Biochemist: The target is the energy transducer TonB from Sphingobacterium.

Target sequence: MINNLQLPTSKQIGKKEALGKYTFTVELDGSLSDIKVKDSIGYDIDAQIVKTLQFVKNWSVAEVNGVPTRIAYSLPIRIRFPEK

Starting nanobody, numbered sequentially: QVQLVESGGGLAKPGGSLRLSCVATGTILSIWNVGWYRQAPGKDRELVAEILSNGRTNYADSVKGRFTISRDDAKNAVYLQMSDLKSEDTAVYYCNILLLLPGGVRAELEGYWGQGTRVTVSS

A model of the two together, with the target as the first chain:
């Protein structure tokens, strides 16, 4: 378990936010598998996002022609850096 | 595919009330943490209220006591009841799913932002 996430301040890095991208497969039971970092945010945040996604349940299962189908997904995620 | 649709905005006078709705397709909102955000012209989008999957709610100081977030599982919807509206509440309001990371950090699903619903409070 990662205890606390320490983010740089927006002043330290010169920006207020960052966008990461994460890919995964939605399984037929609504869980996520094969979770990967496609576009890294850094600052140890990517590991926390991957861990959080590992506990997601009941994601919408895709259907192709009415048949539940495993499908790969790309999810952009935004984080805001603290001011202080 | 997940889709979030905001509605219920409009024109209000100071002190008035509006109820915003966020309806989802492609997911069940009650399993997620859901936030209401607003973006005034020229400003960054800000979180104003959230309802966690366990039912706990949190509010920005600027709206605490005036706004109430709630959920209707049967309609797969999240609402923002806005009361005692002020001119500074004028903004486009959006809902989104958020992830709560350790340390209280909020992350947002960037690809799910809807069109929003405009609230104008004019004196």
């Amino acid at each position: 378990m990662i205890n606390n996430l320490q983010l740089p301040t927006s002043k330290q890095i010169g920006k207020k936010e960052a966008l990461g991208k994460y890919t995964f497969t939605v399984e037929l039971d609504g869980s996520l598998s094969d979770i990967k970092v496609k576009d890294s945010i850094g600052y140890d945040i990517d590991a926390q996002i991957v861990k959080t996604l590992q506990f997601v349940k009941n994601w919408s299962v895709a259907e192709v022609n009415g048949v539940p189908t495993r499908i790969a997904y790309s999810l952009p995620i935004r984080i805001r850096f603290p001011e202080k | 595919q997940v889709q979030l649709v905001e509605s219920g905005g409009g024109l209000a006078k100071p002190g008035g009330s509006l109820r915003l709705s966020c309806v989802a397709t492609g997911t069940i909102l009650s399993i997620w943490n859901v936030g209401w955000y607003r973006q005034a012209p020229g400003k960054d989008r800000e979180l104003v209220a959230e309802i966690l999957s366990n039912g706990r709610t949190n509010y920005a100081d600027s709206v605490k006591g005036r706004f109430t977030i709630s959920r209707d599982d049967a309609k797969n919807a999240v609402y923002l009841q806005m009361s005692d509206l002020k001119s500074e509440d004028t903004a486009v309001y959006y809902c989104n799913i958020l992830l709560l990371l350790p340390g209280g950090v909020r992350a947002e699903l960037e690809g799910y932002w809807g069109q929003g619903t405009r609230v104008t409070v004019s004196s």

Structural biologist: All structures here are models, so every effect on binding is a prediction rather than a measurement.

Biochemist: What happens with L98G and A107L, both in the nanobody's CDR3?

Structural biologist: L98 has no steady target contact, while A107 grazes the target's strand at I77, R78 and I79. The variant is predicted to bind more weakly than the start, with no reliable pose. Leucine may crowd the strand, or glycine may loosen the loop.

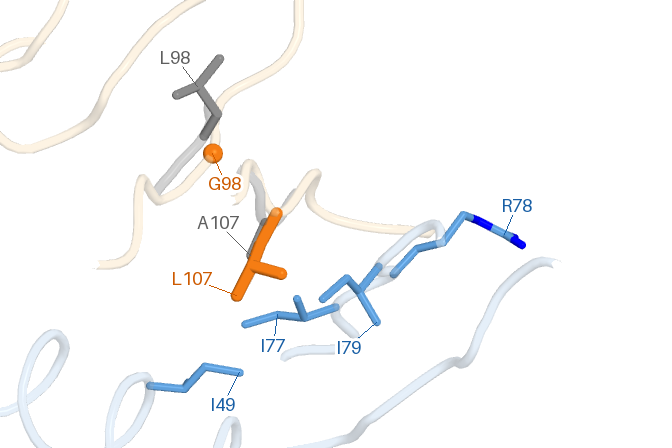
A107L and L98G near target I49 and I77–I79, with old side chains gray, new ones orange and target residues blue. Only one of the repeated predictions is pictured each time, with dashes for its possible hydrogen bonds; the text counts only contacts that most of the models share.

Biochemist: And L100D with L101I, also in CDR3?

Structural biologist: L100 brushes target T52, and L101 rests against target L5, I45, I49 and T52. Predicted affinity falls, and the placement is uncertain. A charge beside this largely nonpolar patch could be costly, as could isoleucine's different branching.

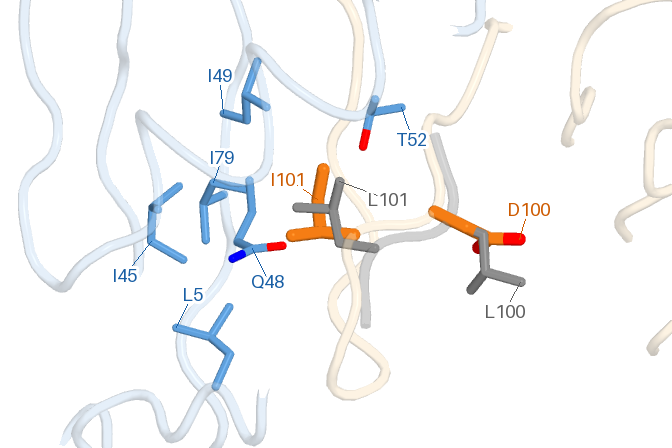
L101I and L100D with target L5, I45, Q48, I49, T52 and I79.

Biochemist: How about I31Q in CDR1 with E108V in CDR3?

Structural biologist: I31 contacts target N58. E108 forms a backbone hydrogen bond with target R78 and a salt bridge with R80. This pair is predicted to be beneficial and becomes the running best. Q31 retains the N58 contact. V108 gives up the salt bridge but keeps the backbone bond, and both it and binder E110 now pack against R78. Glutamine may suit its polar neighbor, and valine favors strand geometry.

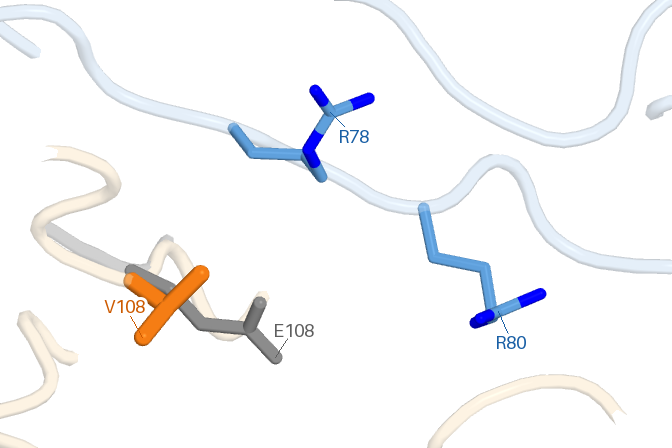
E108V beside target R78 and R80.

Biochemist: On that background, what do L99F and P102V do?

Structural biologist: In CDR3, L99 touches T52 and P102 touches Q48, both on a target helix. Predicted affinity rises, making this the running best. F99 reaches target T52, L53 and I77, while V102 stays against Q48 and adds a hydrogen bond through its own backbone. Binder L101 trades T52 for Q48. The aromatic ring plausibly fills the space between helix and strand better.

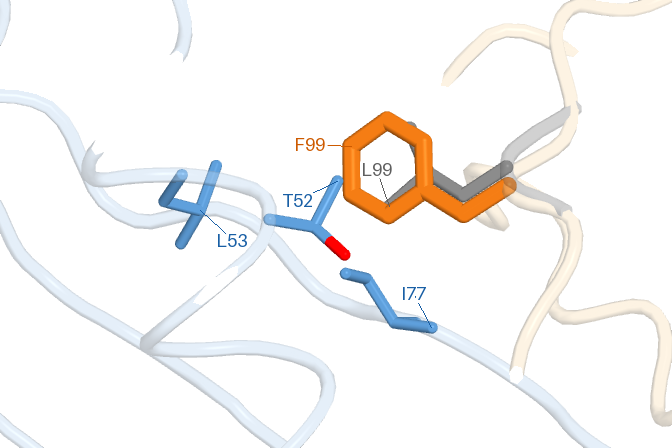
L99F among target T52, L53 and I77.

Biochemist: What about W32G in CDR1 with Y112M in CDR3?

Structural biologist: W32 lies against target V56 and W59, and Y112 skims target W59 and L75. The variant is predicted to bind much more weakly, and no convincing pose emerges. Removing two aromatic side chains may leave the area around W59 poorly covered.

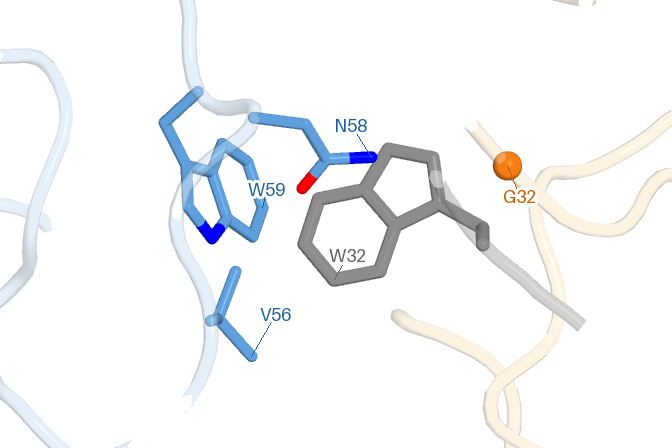
W32G with target V56, N58 and W59.

Biochemist: And G26T in CDR1 with L101V?

Structural biologist: G26's backbone hydrogen-bonds to target S60, and L101 sits on target I45, Q48 and I49. The pair is predicted to be deleterious. T26 preserves the bond, but V101 has no steady contact. Binder F99 and L100 pick up helix contacts, while V102 loses Q48 and V105 loses I79. Valine may be too short to anchor the loop.

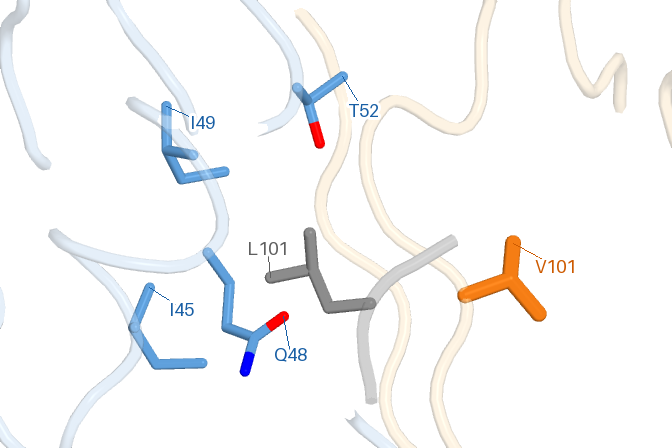
L101V beside target I45, Q48, I49 and T52.

Biochemist: What comes of F99L with A107L?

Structural biologist: F99 spans target T52, L53 and I77, and A107 lightly touches the target's I77–I79 strand. Predicted affinity falls sharply, with no dependable pose. Both variants carrying L107 fare poorly, which hints at limited room, although losing the ring could also matter.

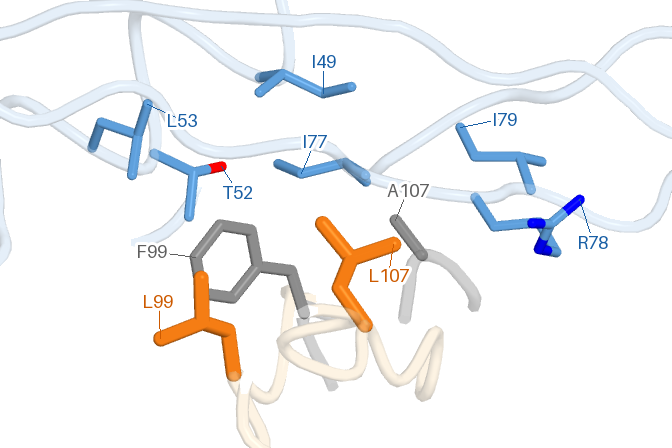
A107L and F99L with target I49, T52, L53 and I77–I79.

Biochemist: Suppose F99L comes with Q31N and V108E instead?

Structural biologist: Besides F99's contacts, Q31 meets target N58, and V108 packs and pairs backbones with target R78. Binding is predicted to be much weaker. N31 still touches N58, and binder Y112 gains target L75, but L99 reaches only T52. E108 keeps the backbone bond without recovering the R80 salt bridge. Lost nonpolar packing is a likely cause.

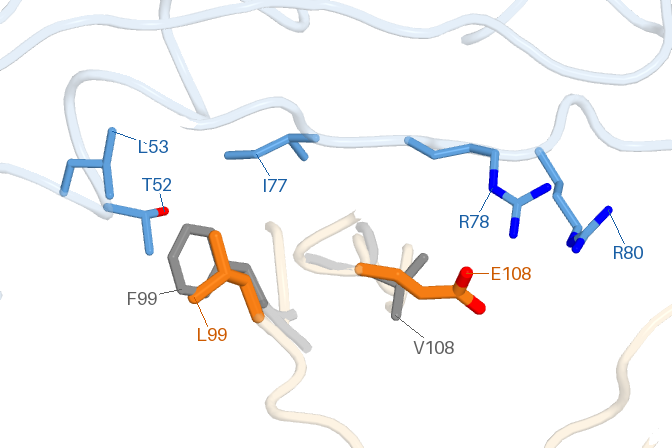
V108E and F99L with target T52, L53, I77, R78 and R80.

Biochemist: How do F99M and V108K fare?

Structural biologist: They replace the ring between the target's helix and strand, and the valine against target R78. They are predicted to be strongly deleterious, leaving the pose unresolved. Methionine may fill the space less well, and lysine brings positive charge toward target R78 and R80.

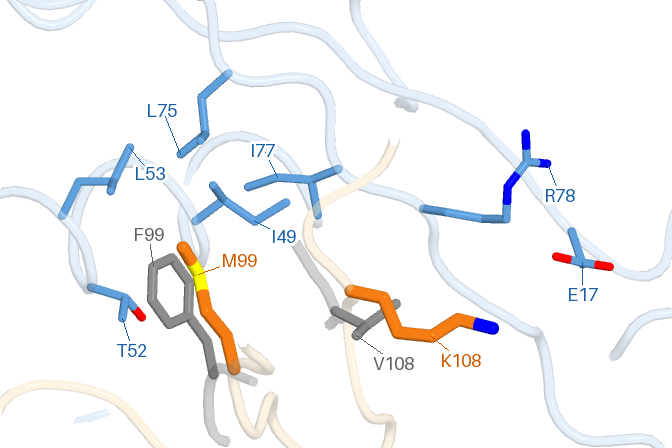
F99M and V108K with target residues including T52, L53, I77 and R78.

Biochemist: What about Q31D with E110W in CDR3?

Structural biologist: Q31 touches target N58. E110 contacts target L19, P76 and R78, pairing backbones with P76 and forming a salt bridge with R78. Predicted affinity falls steeply, and the model finds no trustworthy placement. Tryptophan cannot supply that salt bridge, though the shorter, charged aspartate may contribute too.

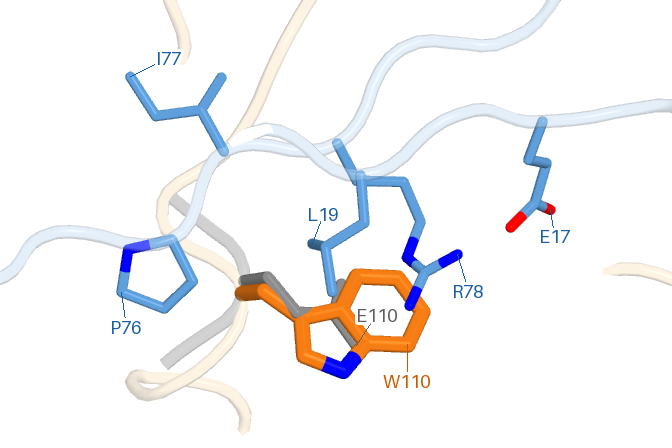
E110W overlaid on the earlier pose, with target E17, L19 and P76–R78.

Biochemist: And E110W alongside F99T and L101H?

Structural biologist: E110 holds target R78, F99 covers T52, L53 and I77, and L101 covers I45, Q48 and I49. This variant is predicted to bind far more weakly and has no clear pose. It removes a charge pair and makes two hydrophobic contact residues more polar, any of which could hurt.

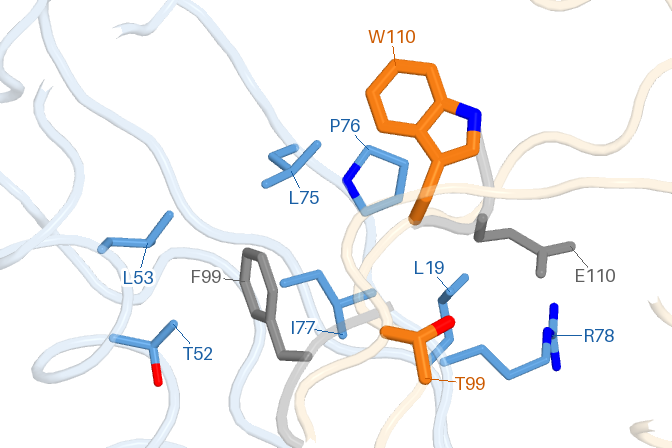
E110W and F99T overlaid on the earlier pose, with target L19, T52, L53 and L75–R78.

Biochemist: What happens with W32R, L98A and V102P?

Structural biologist: W32 leans on target V56 and W59, L98 makes no steady contact, and V102 touches and hydrogen-bonds to target Q48. The variant is predicted to bind more tightly and becomes the running best. R32 hydrogen-bonds to the target backbone at K57 and N58, P102 contacts L5 and Q48, and A98 stays out of contact. Binder F99 gains target V56, while V108 loses its packing on R78. Arginine's long reach may suit that loop's backbone, but the three mutations share the credit.

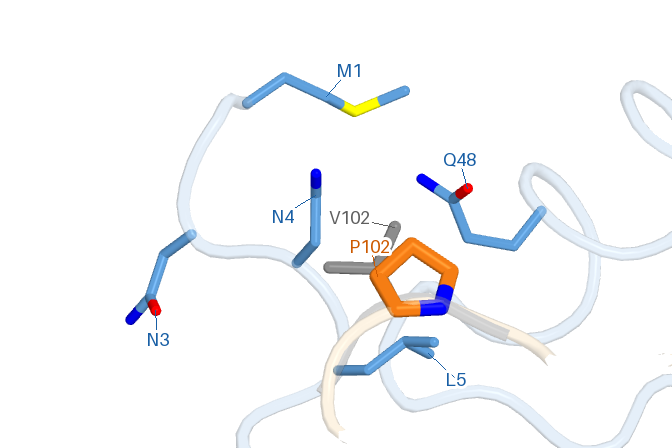
V102P with target M1, N3, N4, L5 and Q48.

Biochemist: From there, what do Q31N, F99H and Y112F do?

Structural biologist: Q31 now hydrogen-bonds to target N58, F99 contacts target T52, L53, V56 and I77, and Y112 rests on target W59. Predicted affinity falls a long way, with no credible pose. Histidine may be too polar for F99's surroundings, though the shorter amide or missing hydroxyl could matter.

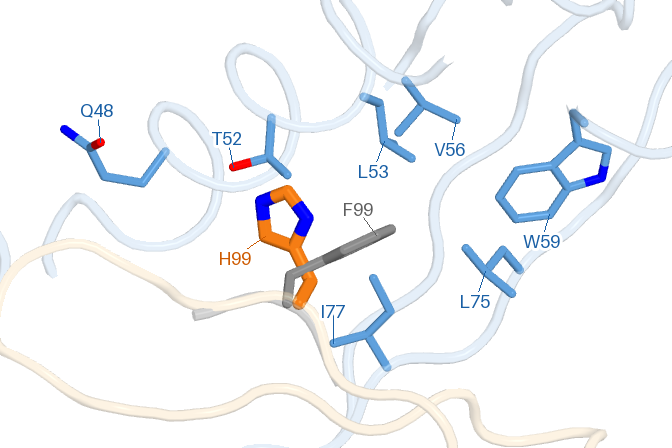
F99H overlaid on the earlier pose, with target residues including T52, L53, V56 and I77.

Biochemist: And F99N with Y112K?

Structural biologist: F99 occupies that mostly hydrophobic patch, and Y112 lies against target W59. The pair is predicted to be highly deleterious, and the binder's position is uncertain. An amide and a charged chain are probably poor substitutes for aromatic packing.

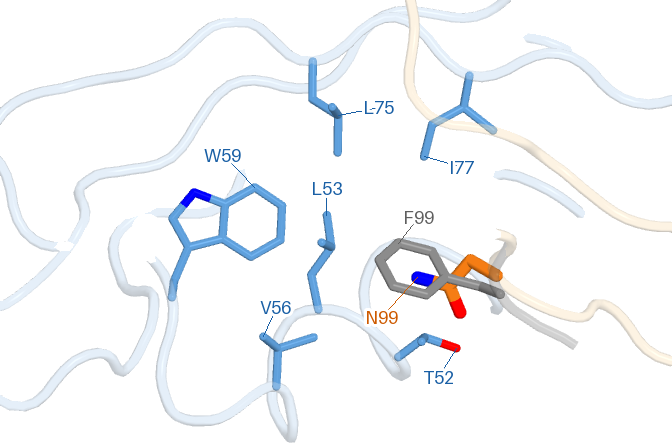
F99N overlaid on the earlier pose, with target T52, L53, V56, W59, L75 and I77.

Biochemist: How about P102I with V108E?

Structural biologist: P102 touches target L5 and Q48, and V108 pairs backbones with target R78. Much weaker binding is predicted, without a settled pose. Earlier designs accommodate valine at 102 and glutamate at 108, so the contacts offer no clear explanation.

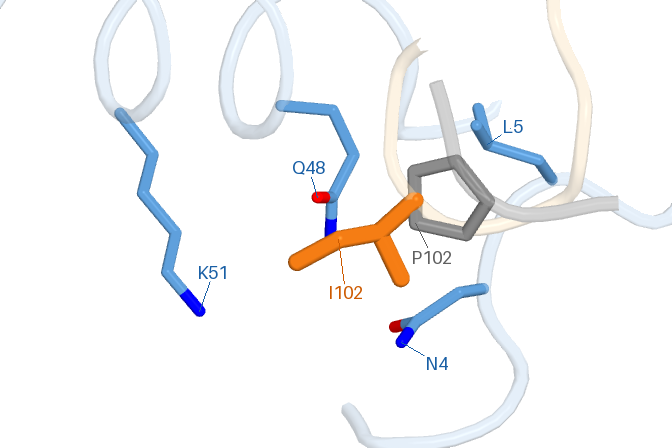
P102I overlaid on the earlier pose, with target N4, L5, Q48 and K51.

Biochemist: What about R32S, E110I and Y112L?

Structural biologist: R32 bonds to the target's K57–N58 backbone, E110 engages target L19, P76 and R78, and Y112 meets target W59. Predicted affinity falls heavily, and no reliable pose remains. Serine's short reach, the missing charge and the missing ring could each contribute.

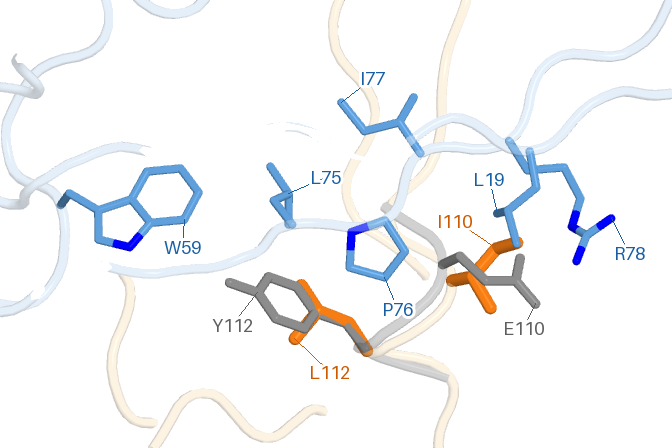
E110I and Y112L overlaid on the earlier pose, with target L19, W59 and L75–R78.

Biochemist: And A107I with G111M in CDR3?

Structural biologist: A107 grazes target I49 and I77–I79, and G111 brushes target P76. These mutations are predicted to be strongly deleterious, with the placement in doubt. Added bulk may stop the binder's backbone from lying alongside the target strand.

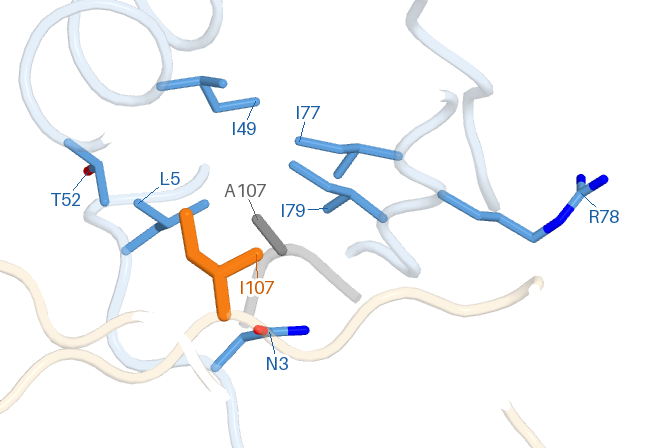
A107I with target N3, L5, I49, T52 and I77–I79.

Biochemist: What do R32L, V105P and V108E do?

Structural biologist: R32 bonds to the target's K57–N58 backbone, V105 in CDR3 nestles against target L5, L7 and I79, and V108 pairs with R78. The variant is predicted to bind far more weakly and lacks a convincing pose. Leucine's side chain cannot hydrogen-bond, and proline may distort the loop.

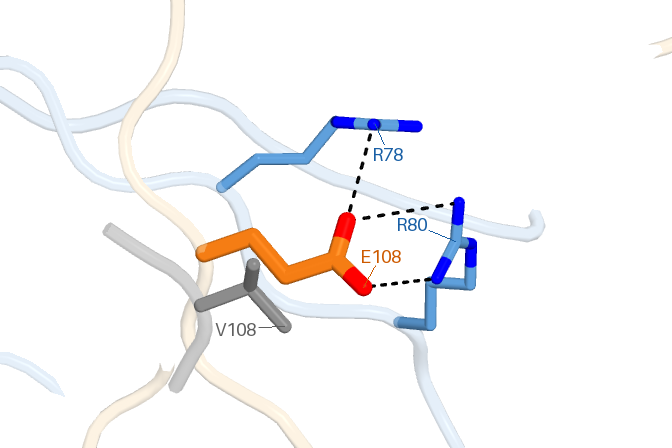
V108E with target R78 and R80.

Biochemist: And Q31I with F99L?

Structural biologist: Q31 touches and hydrogen-bonds to target N58, while F99 contacts target T52, L53, V56 and I77. Predicted affinity falls. I31 keeps the contact without the bond, and L99 reaches only T52 and L53. Binder L101 gains target I49 and T52, apparently too little to compensate.

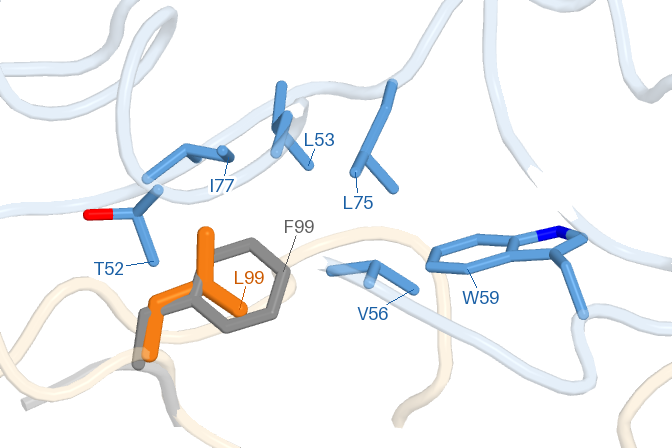
F99L with target T52, L53, V56, W59, L75 and I77.

Biochemist: Which design comes out best overall?

Structural biologist: The one carrying I31Q, W32R, L98A, L99F and E108V relative to the start. It is predicted to bind far more tightly, with moderate confidence in the modelled interface.

Its sequence: QVQLVESGGGLAKPGGSLRLSCVATGTILSQRNVGWYRQAPGKDRELVAEILSNGRTNYADSVKGRFTISRDDAKNAVYLQMSDLKSEDTAVYYCNIAFLLPGGVRAVLEGYWGQGTRVTVSS

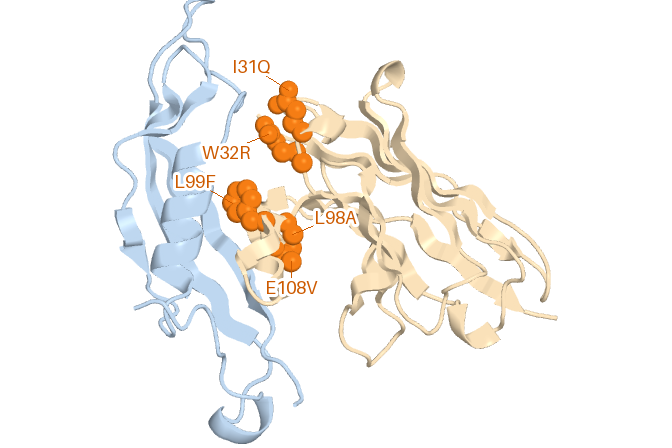
The final complex, with target pale blue, binder pale orange and side chains that differ from the start as orange spheres.

Biochemist: So what does this target want from a binder?

Structural biologist: Mutations always come in groups here, so individual preferences are inferences. The predictions favor a hydrophobic CDR3 surface: phenylalanine at 99 between the target's helix and strand, leucine at 101 and proline at 102 against target L5 and Q48, and valine at 105 against L5, L7 and I79.

Along the target strand, they favor backbone pairing from binder V108 and E110, with L109 on target L75 and E110's charge meeting R78. At the target's K57–W59 loop, they favor long hydrogen-bonding side chains, binder Q31 and R32, with Y112 against W59. Framework D44 adds a salt bridge to target K16.

They disfavor smaller or more polar residues at 99, replacing L101, bulk at 107 and 111, charge at 108, and losing the acid at 110.